The target was the YtzH-like protein from Bacillaceae.

Target sequence: MPLDYQNQVTLLKDLLSEHQTECCGTAAECEQIERLIKSLMVNANVNDHVKNVLMNIYDYSQSSKNASELNSHISSQQENLTHWIQEIDSFS

Starting binder sequence: DLLERYREVFEWAEEIFRRITEDEDEESREAKSFFASARSEAQHADSPREARSAARRAALVIVTHHLEGPEEFSEEVNEALDEWQELQ

Co-folded model of the target and the binder:
């Protein structure tokens, strides 16, 4: 049985929710977010609307990973994180 | 008891992870390093949130690495992730 994309989405939402709530993370987490998003983007079962949200989250991960102060960047993105999580929930 | 539940999810992930890290390529070395960090975090967790963070990091390694692995392994990963969702 193939790996369920909904479980992958759940892991992503959980990680983003932690960033939104705690305003802290690591560059390694951002790299794993990027790997997860790349996997979801090529999965034919993933809704196109979700893929559009994933593109925004990918950009967020890139920006966070390259930021001079990662936790401050995450804190500045709290509204976006909230919106992205809500958008994923509405299409999932 | 939530702390113990998340530790159980981590132990499940660890068993699955051990099966998939037999290779010595660069991806396997990266996964081993990330998992070692998650193991240390789980061993020092004093709260359900800390234990959940360790379990999540271990599950991320399994999911991202497994997408290139054998099909029978996918069933075990899906089961671990389902238990993870039930802990929410």
């Amino acid at each position: 049985m193939p790996l369920d994309y909904q479980n992958q989405v759940t892991l992503l939402k959980d990680l983003l929710s932690e960033h939104q709530t705690e305003c802290c993370g690591t560059a390694a987490e951002c790299e794993q977010i990027e790997r997860l998003i790349k996997s979801l983007m090529v999965n034919a079962n993933v809704n196109d609307h979700v893929k559009n949200v994933l593109m925004n989250i990918y950009d967020y991960s890139q920006s966070s990973k390259n930021a001079s102060e990662l936790n401050s960047h995450i804190s500045s993105q709290q509204e976006n994180l909230t919106h992205w999580i809500q958008e994923i929930d509405s299409f999932s | 008891d939530l702390l113990e539940r998340y530790r159980e999810v981590f132990e499940w992930a660890e068993e699955i992870f051990r099966r998939i890290t037999e290779d010595e390529d660069e991806e396997s070395r990266e996964a081993k390093s990330f998992f070692a960090s998650a193991r240390s975090e789980a061993q020092h967790a004093d709260s359900p949130r800390e234990a959940r963070s360790a379990a999540r990091r271990a599950a991320l390694v399994i999911v991202t690495h497994h997408l290139e692995g054998p099909e029978e392994f996918s069933e075990e990963v899906n089961e671990a992730l389902d238990e993870w969702q039930e802990l929410q």

Nothing here was measured: the structures were predicted, and every outcome was inferred from them.

The first step was Arg57→Gln + Thr64→Val, both in binder helix 3. Arg57 had grazed target Glu29, and Thr64 had rested against target Arg35. The modelled interface improved, and both mutations entered the parent sequence, the best design so far and the basis for the next comparison. Gln57 only skimmed target Leu15 and Glu29, while Val64 kept the Arg35 contact. Valine may suit the hydrocarbon stem of that arginine better than threonine, though neither mutation was tested alone.

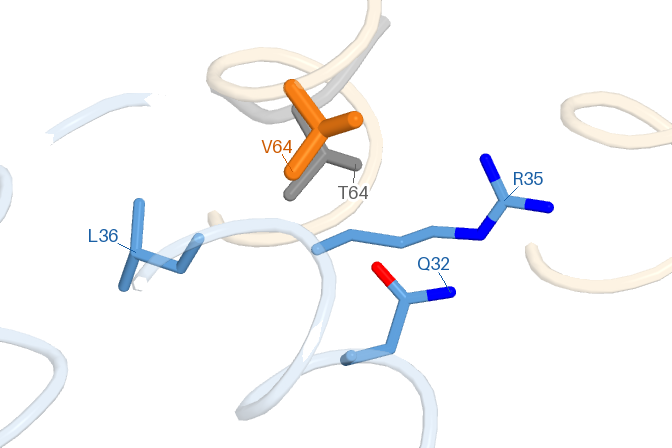
Thr64→Val, with the old side chain in gray, the new one in orange, and target Gln32, Arg35 and Leu36 in blue. These views use one predicted model apiece and draw its polar contacts as dashes; the text counts only contacts that most of the models share.

Val64→Tyr + Asn78→Arg replaced that valine and a helix 4 asparagine, which had touched target Leu3 and hydrogen-bonded to target Asn7 and the Pro2 backbone. The pair was predicted to be damaging and was dropped. Tyr64 made only glancing contact with target Arg35 and Ser39, as did Arg78 with Leu3 and Asn7. The larger side chains probably could not reproduce the close fit of the shorter ones.

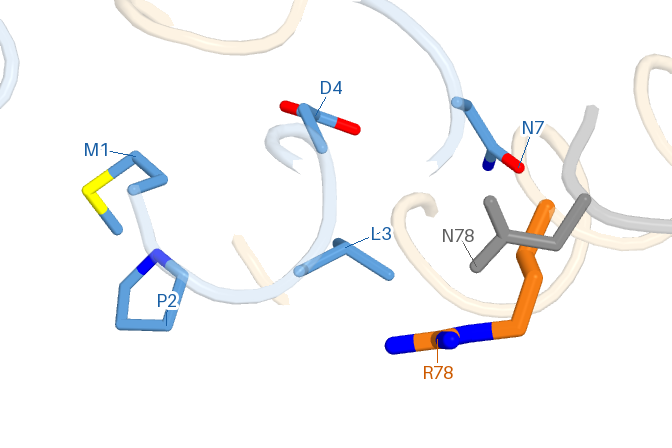
Asn78→Arg beside target Met1, Pro2, Leu3, Asp4 and Asn7.

Next came Phe34→His + Val64→Ala. Phe34, in helix 2, had lain across target Ala28, Glu31 and Gln32, and Val64 against target Arg35. By the model, this design was far less likely to bind, and it was discarded. It could not be placed reliably on the target, so there were no new contacts to interpret. Losing nonpolar surface at two sites at once may have been too costly.

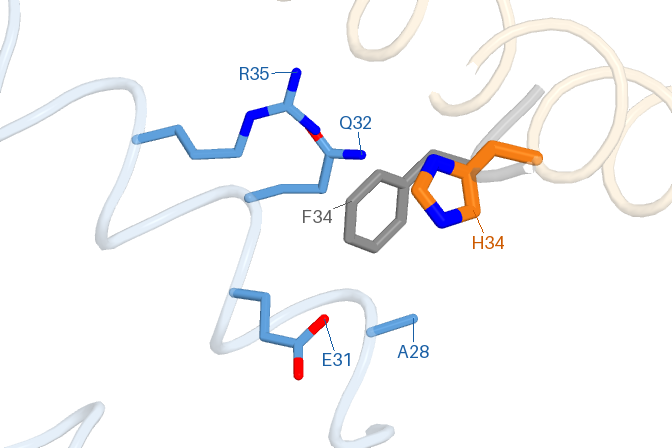
Phe34→His with target Ala28, Glu31, Gln32 and Arg35.

Arg52→Phe changed a helix 3 residue that had formed a salt bridge with target Asp14. The modelled interface deteriorated sharply, and the parent sequence stood. Again no dependable binding arrangement emerged. A phenyl ring cannot pair with a carboxylate as arginine does, which suggests that the charge mattered here.

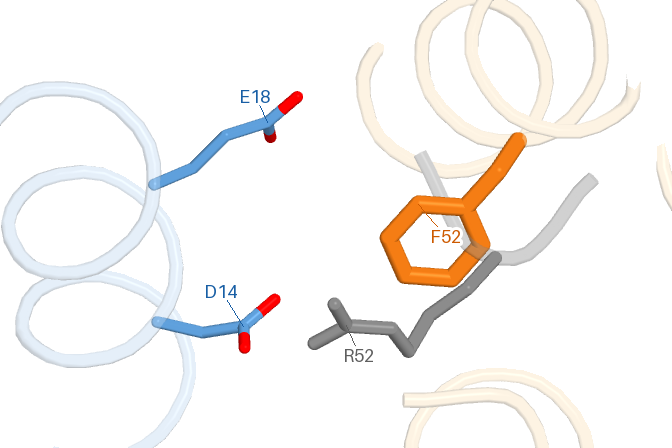
Arg52→Phe near target Asp14 and Glu18.

In Glu30→Val + Leu67→Ile, the helix 2 glutamate had been paired with target Arg35, and the helix 3 leucine had touched target Leu3 and Gln8. The mutations were predicted to be tolerated, but brought no clear gain and were not kept. Val30 scarcely reached Arg35, while Ile67 settled against target Leu36 and Ser39. Either the salt bridge was dispensable or the new packing offset its loss.

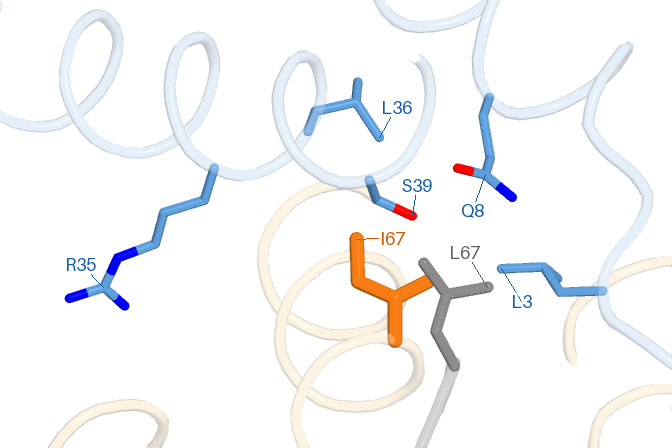
Leu67→Ile among target Leu3, Gln8, Arg35, Leu36 and Ser39.

Asn78→Tyr returned to the asparagine that bonded to target Asn7 and the Pro2 backbone. The variant was expected to be a weaker binder and was set aside. Tyr78 leaned on target Asn7 and Leu11 without those hydrogen bonds, and the binder moved, breaking the salt bridge from its Glu30 to target Arg35. As with arginine earlier, a long side chain seemed a poor substitute for a compact amide.

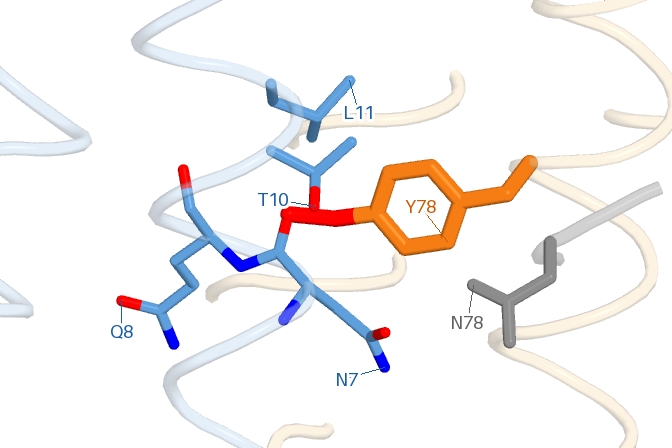
Asn78→Tyr with target Asn7, Gln8, Thr10 and Leu11, the old binder overlaid on the new pose.

Phe34→Gln + Gln57→Glu altered the ring over target Ala28, Glu31 and Gln32, along with the glutamine loosely adjoining target Leu15 and Glu29. The modelled interface held about level, so the parent sequence was retained. Gln34 made little contact, but Glu57 hydrogen-bonded to target Gln32 and replaced binder Glu30 as a partner for target Arg35. These polar contacts may have compensated for the missing ring.

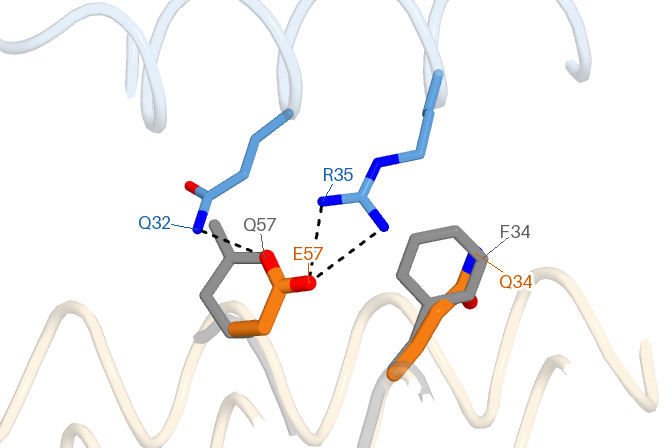
Phe34→Gln + Gln57→Glu with target Gln32 and Arg35, the old binder overlaid on the new pose.

The following step, Leu81→His + Asp82→Phe, lay in helix 4. Leu81 had nestled against target Asn7 and Leu11, and Asp82 had just reached Asn7. Binding became less likely, by the model, and neither mutation was kept. His81 lay against target Thr10 and Asp14 instead, Phe82 found no lasting partner, and the binder sat differently. Removing a hydrophobic neighbour of target Leu11 was one plausible cause.

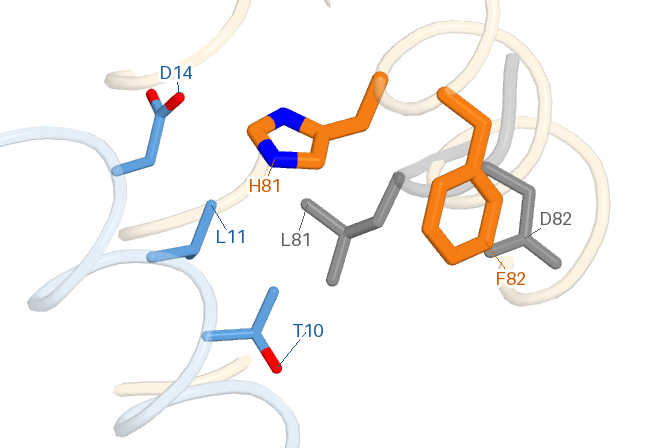
Leu81→His + Asp82→Phe with target Thr10, Leu11 and Asp14, the old binder overlaid on the new pose.

Glu75→Ile + Leu81→Asn changed the same leucine and a helix 4 glutamate that had brushed target Met1. The modelled interface deteriorated, leaving the parent sequence in place. Ile75 had no consistent contact, Asn81 only grazed target Asn7, Thr10 and Leu11, and the binder was again displaced. Both polar replacements thus pointed to Leu81 helping to seat the helix, although each came with a second mutation.

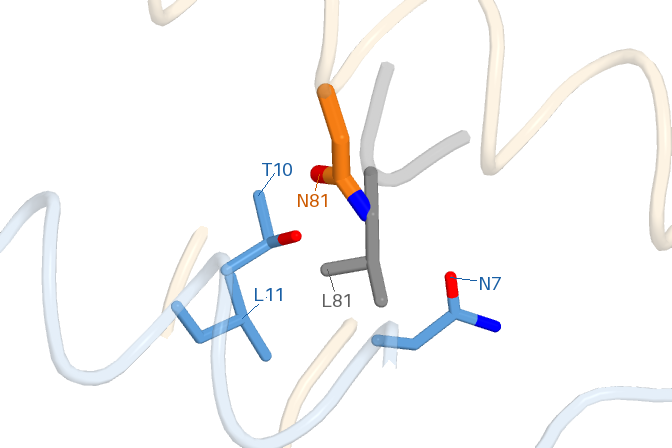
Leu81→Asn with target Asn7, Thr10 and Leu11, the old binder overlaid on the new pose.

Phe34→Arg put a positive charge where the ring had covered target Ala28, Glu31 and Gln32. This was predicted to be roughly neutral and was not carried forward. Arg34 still touched Ala28 and formed a salt bridge with Glu31, while binder Glu30 lost its bridge to target Arg35. One ion pair had apparently been traded for another, and an aromatic ring did not seem essential.

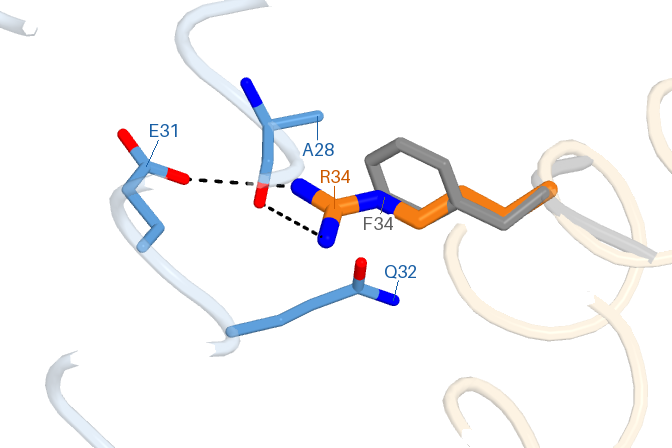
Phe34→Arg with target Ala28, Glu31 and Gln32, the old binder overlaid on the new pose.

Ala59→Leu enlarged a helix 3 residue that had touched target Leu11. The result was expected to be a much stronger binder and became the parent sequence. Yet Leu59 made no persistent contact with the target, so the contacts did not explain the gain. The leucine may instead have filled space within the binder and steadied its helices.

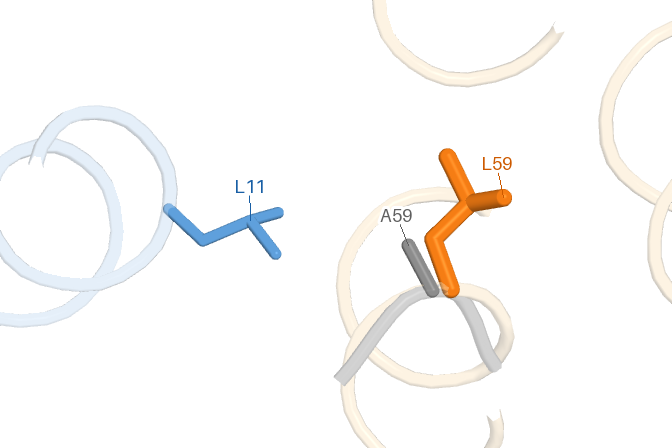
Ala59→Leu with target Leu11.

His66→Ala shortened a helix 3 side chain that had rested on target Leu3. The mutation was predicted to be advantageous and was adopted. Ala66 itself had no regular target partner, but binder Phe34 gained contact with target Glu29, binder Gln57 hydrogen-bonded to the same glutamate, and binder Val64 reached target Gln32. Although some other contacts lapsed, removing the histidine may have let the helices settle more favorably.

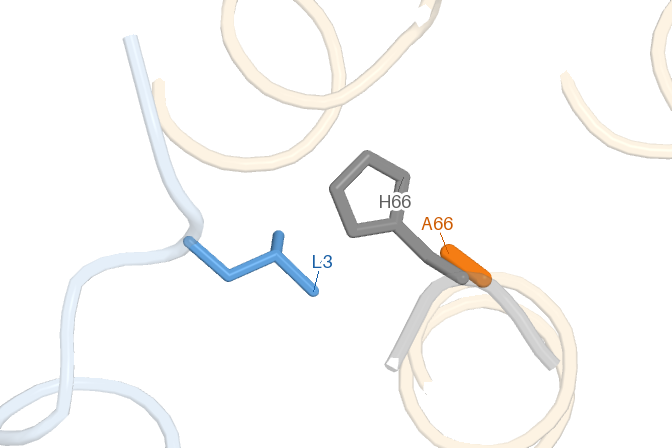
His66→Ala with target Leu3.

Val63→Asp + Leu67→Arg introduced charges into helix 3, where Val63 had met target Leu3 and Leu11, and Leu67 had met target Leu3, Gln8 and Ser39. The modelled interface deteriorated greatly, and the pair was rejected. Asp63 stayed against Leu3 and hydrogen-bonded to its backbone but left Leu11, while Arg67 made only faint contacts. The cost of stripping water from charged groups beside the target's leucines probably outweighed the new bond.

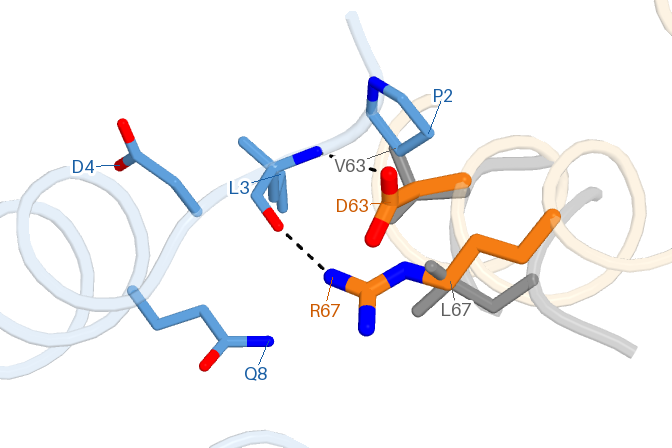
Val63→Asp + Leu67→Arg with target Pro2, Leu3, Asp4 and Gln8, the old binder overlaid on the new pose.

Leu67→Phe + Glu75→Pro exchanged the leucine spanning target Leu3, Gln8 and Ser39, and the glutamate at the edge of target Met1. The model made this variant less likely to bind, and it went no further. Phe67 retained only Ser39, and Pro75 had no stable contact. The rigid ring may have fitted poorly, or proline, which lacks a backbone hydrogen-bond donor, may have disturbed helix 4.

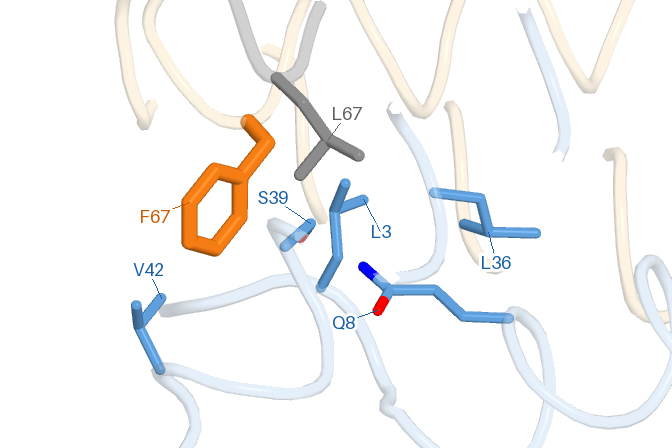
Leu67→Phe among target Leu3, Gln8, Leu36, Ser39 and Val42.

Arg52→Leu + Ser53→Ala involved neighbours in helix 3, the arginine paired with target Asp14 and the serine hydrogen-bonded to target Glu18. A weaker binder was predicted, so the parent sequence stayed as it was. Neither new residue held on to the target, and added contacts from binder Leu60 to target Leu11 and Leu15 did not make up the difference. Like Arg52→Phe, this suggested that the acidic patch favors positive or polar partners.

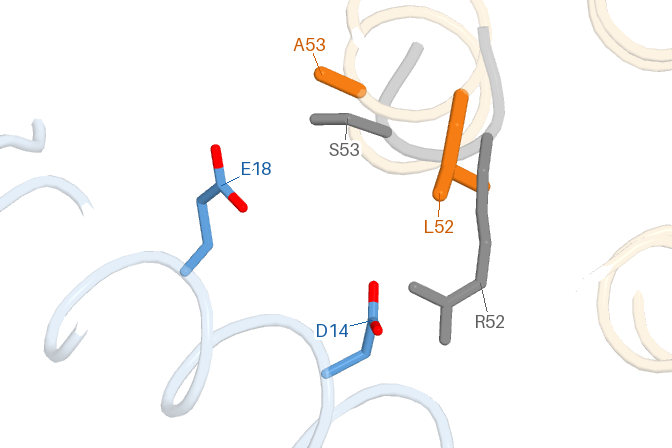
Arg52→Leu + Ser53→Ala near target Asp14 and Glu18.

Glu22→Ala changed a binder loop residue with no sustained target contact. It was predicted to be damaging and was left out. Ala22 had no such contact either, but binder Phe34 and Gln57 lost target Glu29, and binder Leu67 lost target Leu3. Any effect was presumably indirect, perhaps through the shape of the loop.

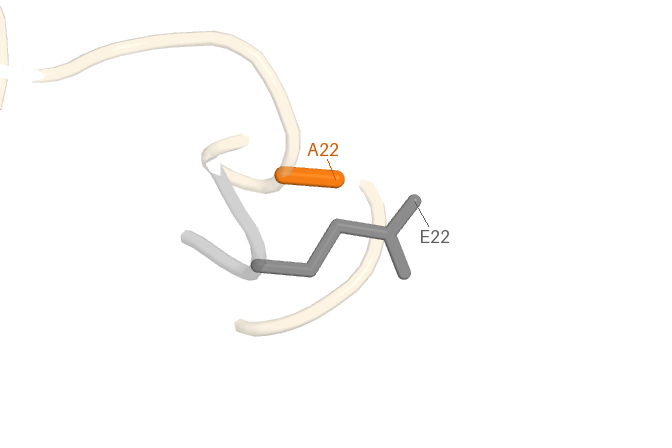
Glu22→Ala in the binder, with no target residue near enough to draw.

In Val63→Thr + Ser74→Asn, the valine had lain against target Leu3 and Leu11, and the helix 4 serine against target Pro2 and Leu3. The modelled interface improved, and both mutations joined the parent sequence. Thr63 kept Leu11, while Asn74 kept Leu3 and hydrogen-bonded to the backbone of target Met1. Binder Val64 also gained target Leu36. Threonine, unlike aspartate, preserves valine's shape and neutrality, and the new bond may have secured the target's N-terminus, but the two contributions could not be separated.

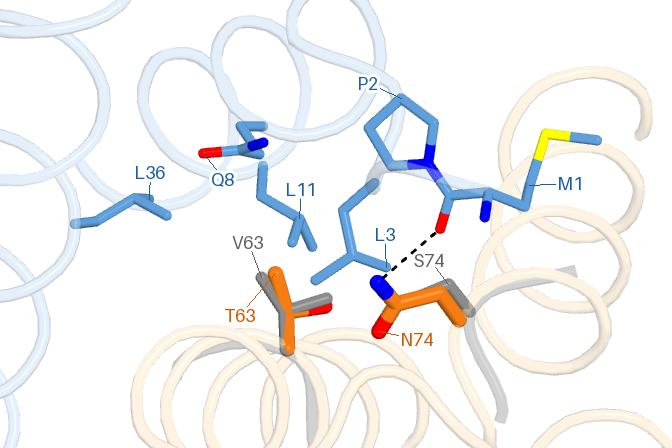
Val63→Thr + Ser74→Asn with target Met1, Pro2, Leu3, Gln8, Leu11 and Leu36.

Phe17→Tyr + Trp84→Tyr changed two aromatic residues. Phe17, in helix 1, had not engaged the target consistently, whereas Trp84, in helix 4, had covered target Thr10, Leu11 and Asp14. The pair was predicted to be severely damaging and was dropped. Tyr84 traded that packing for a hydrogen bond to Asp14, and binder Arg52 and Ser53 lost their bonds to target Asp14 and Glu18. Loss of the broad indole surface was a likely cause, though a new hydroxyl at position 17 could also have unsettled the fold.

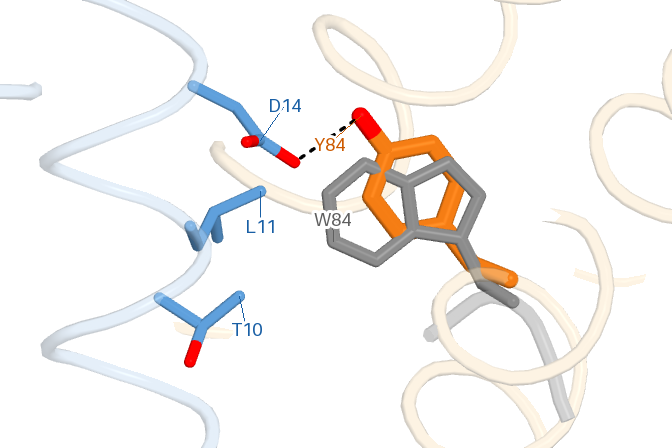
Trp84→Tyr beside target Thr10, Leu11 and Asp14.

The best design overall carried Arg57→Gln + Ala59→Leu + Val63→Thr + Thr64→Val + His66→Ala + Ser74→Asn. Its interface was predicted with confidence, and it was expected to be a far stronger binder than the starting design.

Final binder sequence: DLLERYREVFEWAEEIFRRITEDEDEESREAKSFFASARSEAQHADSPREARSAARQALLVITVHALEGPEEFNEEVNEALDEWQELQ

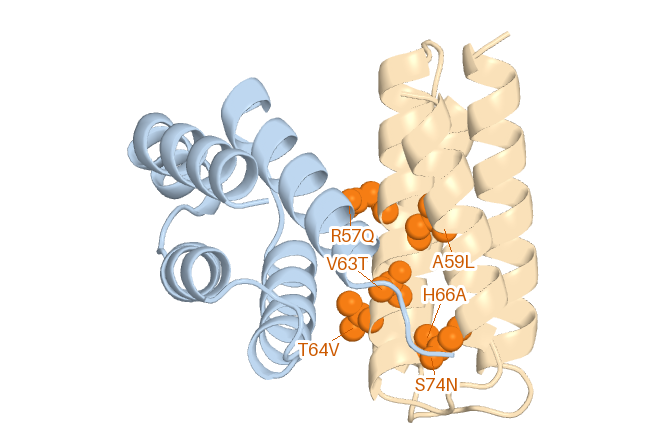
The final complex, with the target in pale blue, the binder in pale orange, and side chains that differ from the start as orange spheres.

Taken together, the predictions favored a binder whose helices 3 and 4 cover target Leu3, Leu11 and Leu36 with uncharged, closely fitting side chains: threonine or valine at 63, valine at 64, an aliphatic residue at 67, leucine at 81 and tryptophan at 84. Beside that patch, they favored binder Arg52, Ser53 and the unvaried Arg56 facing target Asp14 and Glu18, and compact amides at binder positions 74 and 78 bonding to the target's N-terminal backbone. Binder Leu59 and Ala66 each helped without steady contact, while positions 30 and 34 accepted some changes when other contacts formed.

The predictions disfavored nonpolar residues at binder position 52, bulky ones at 78 and alanine at loop position 22. On the less certain evidence of paired mutations, they also argued against charges at 63 and 67, polar residues at 81, alanine or tyrosine at 64, and a smaller ring at 84.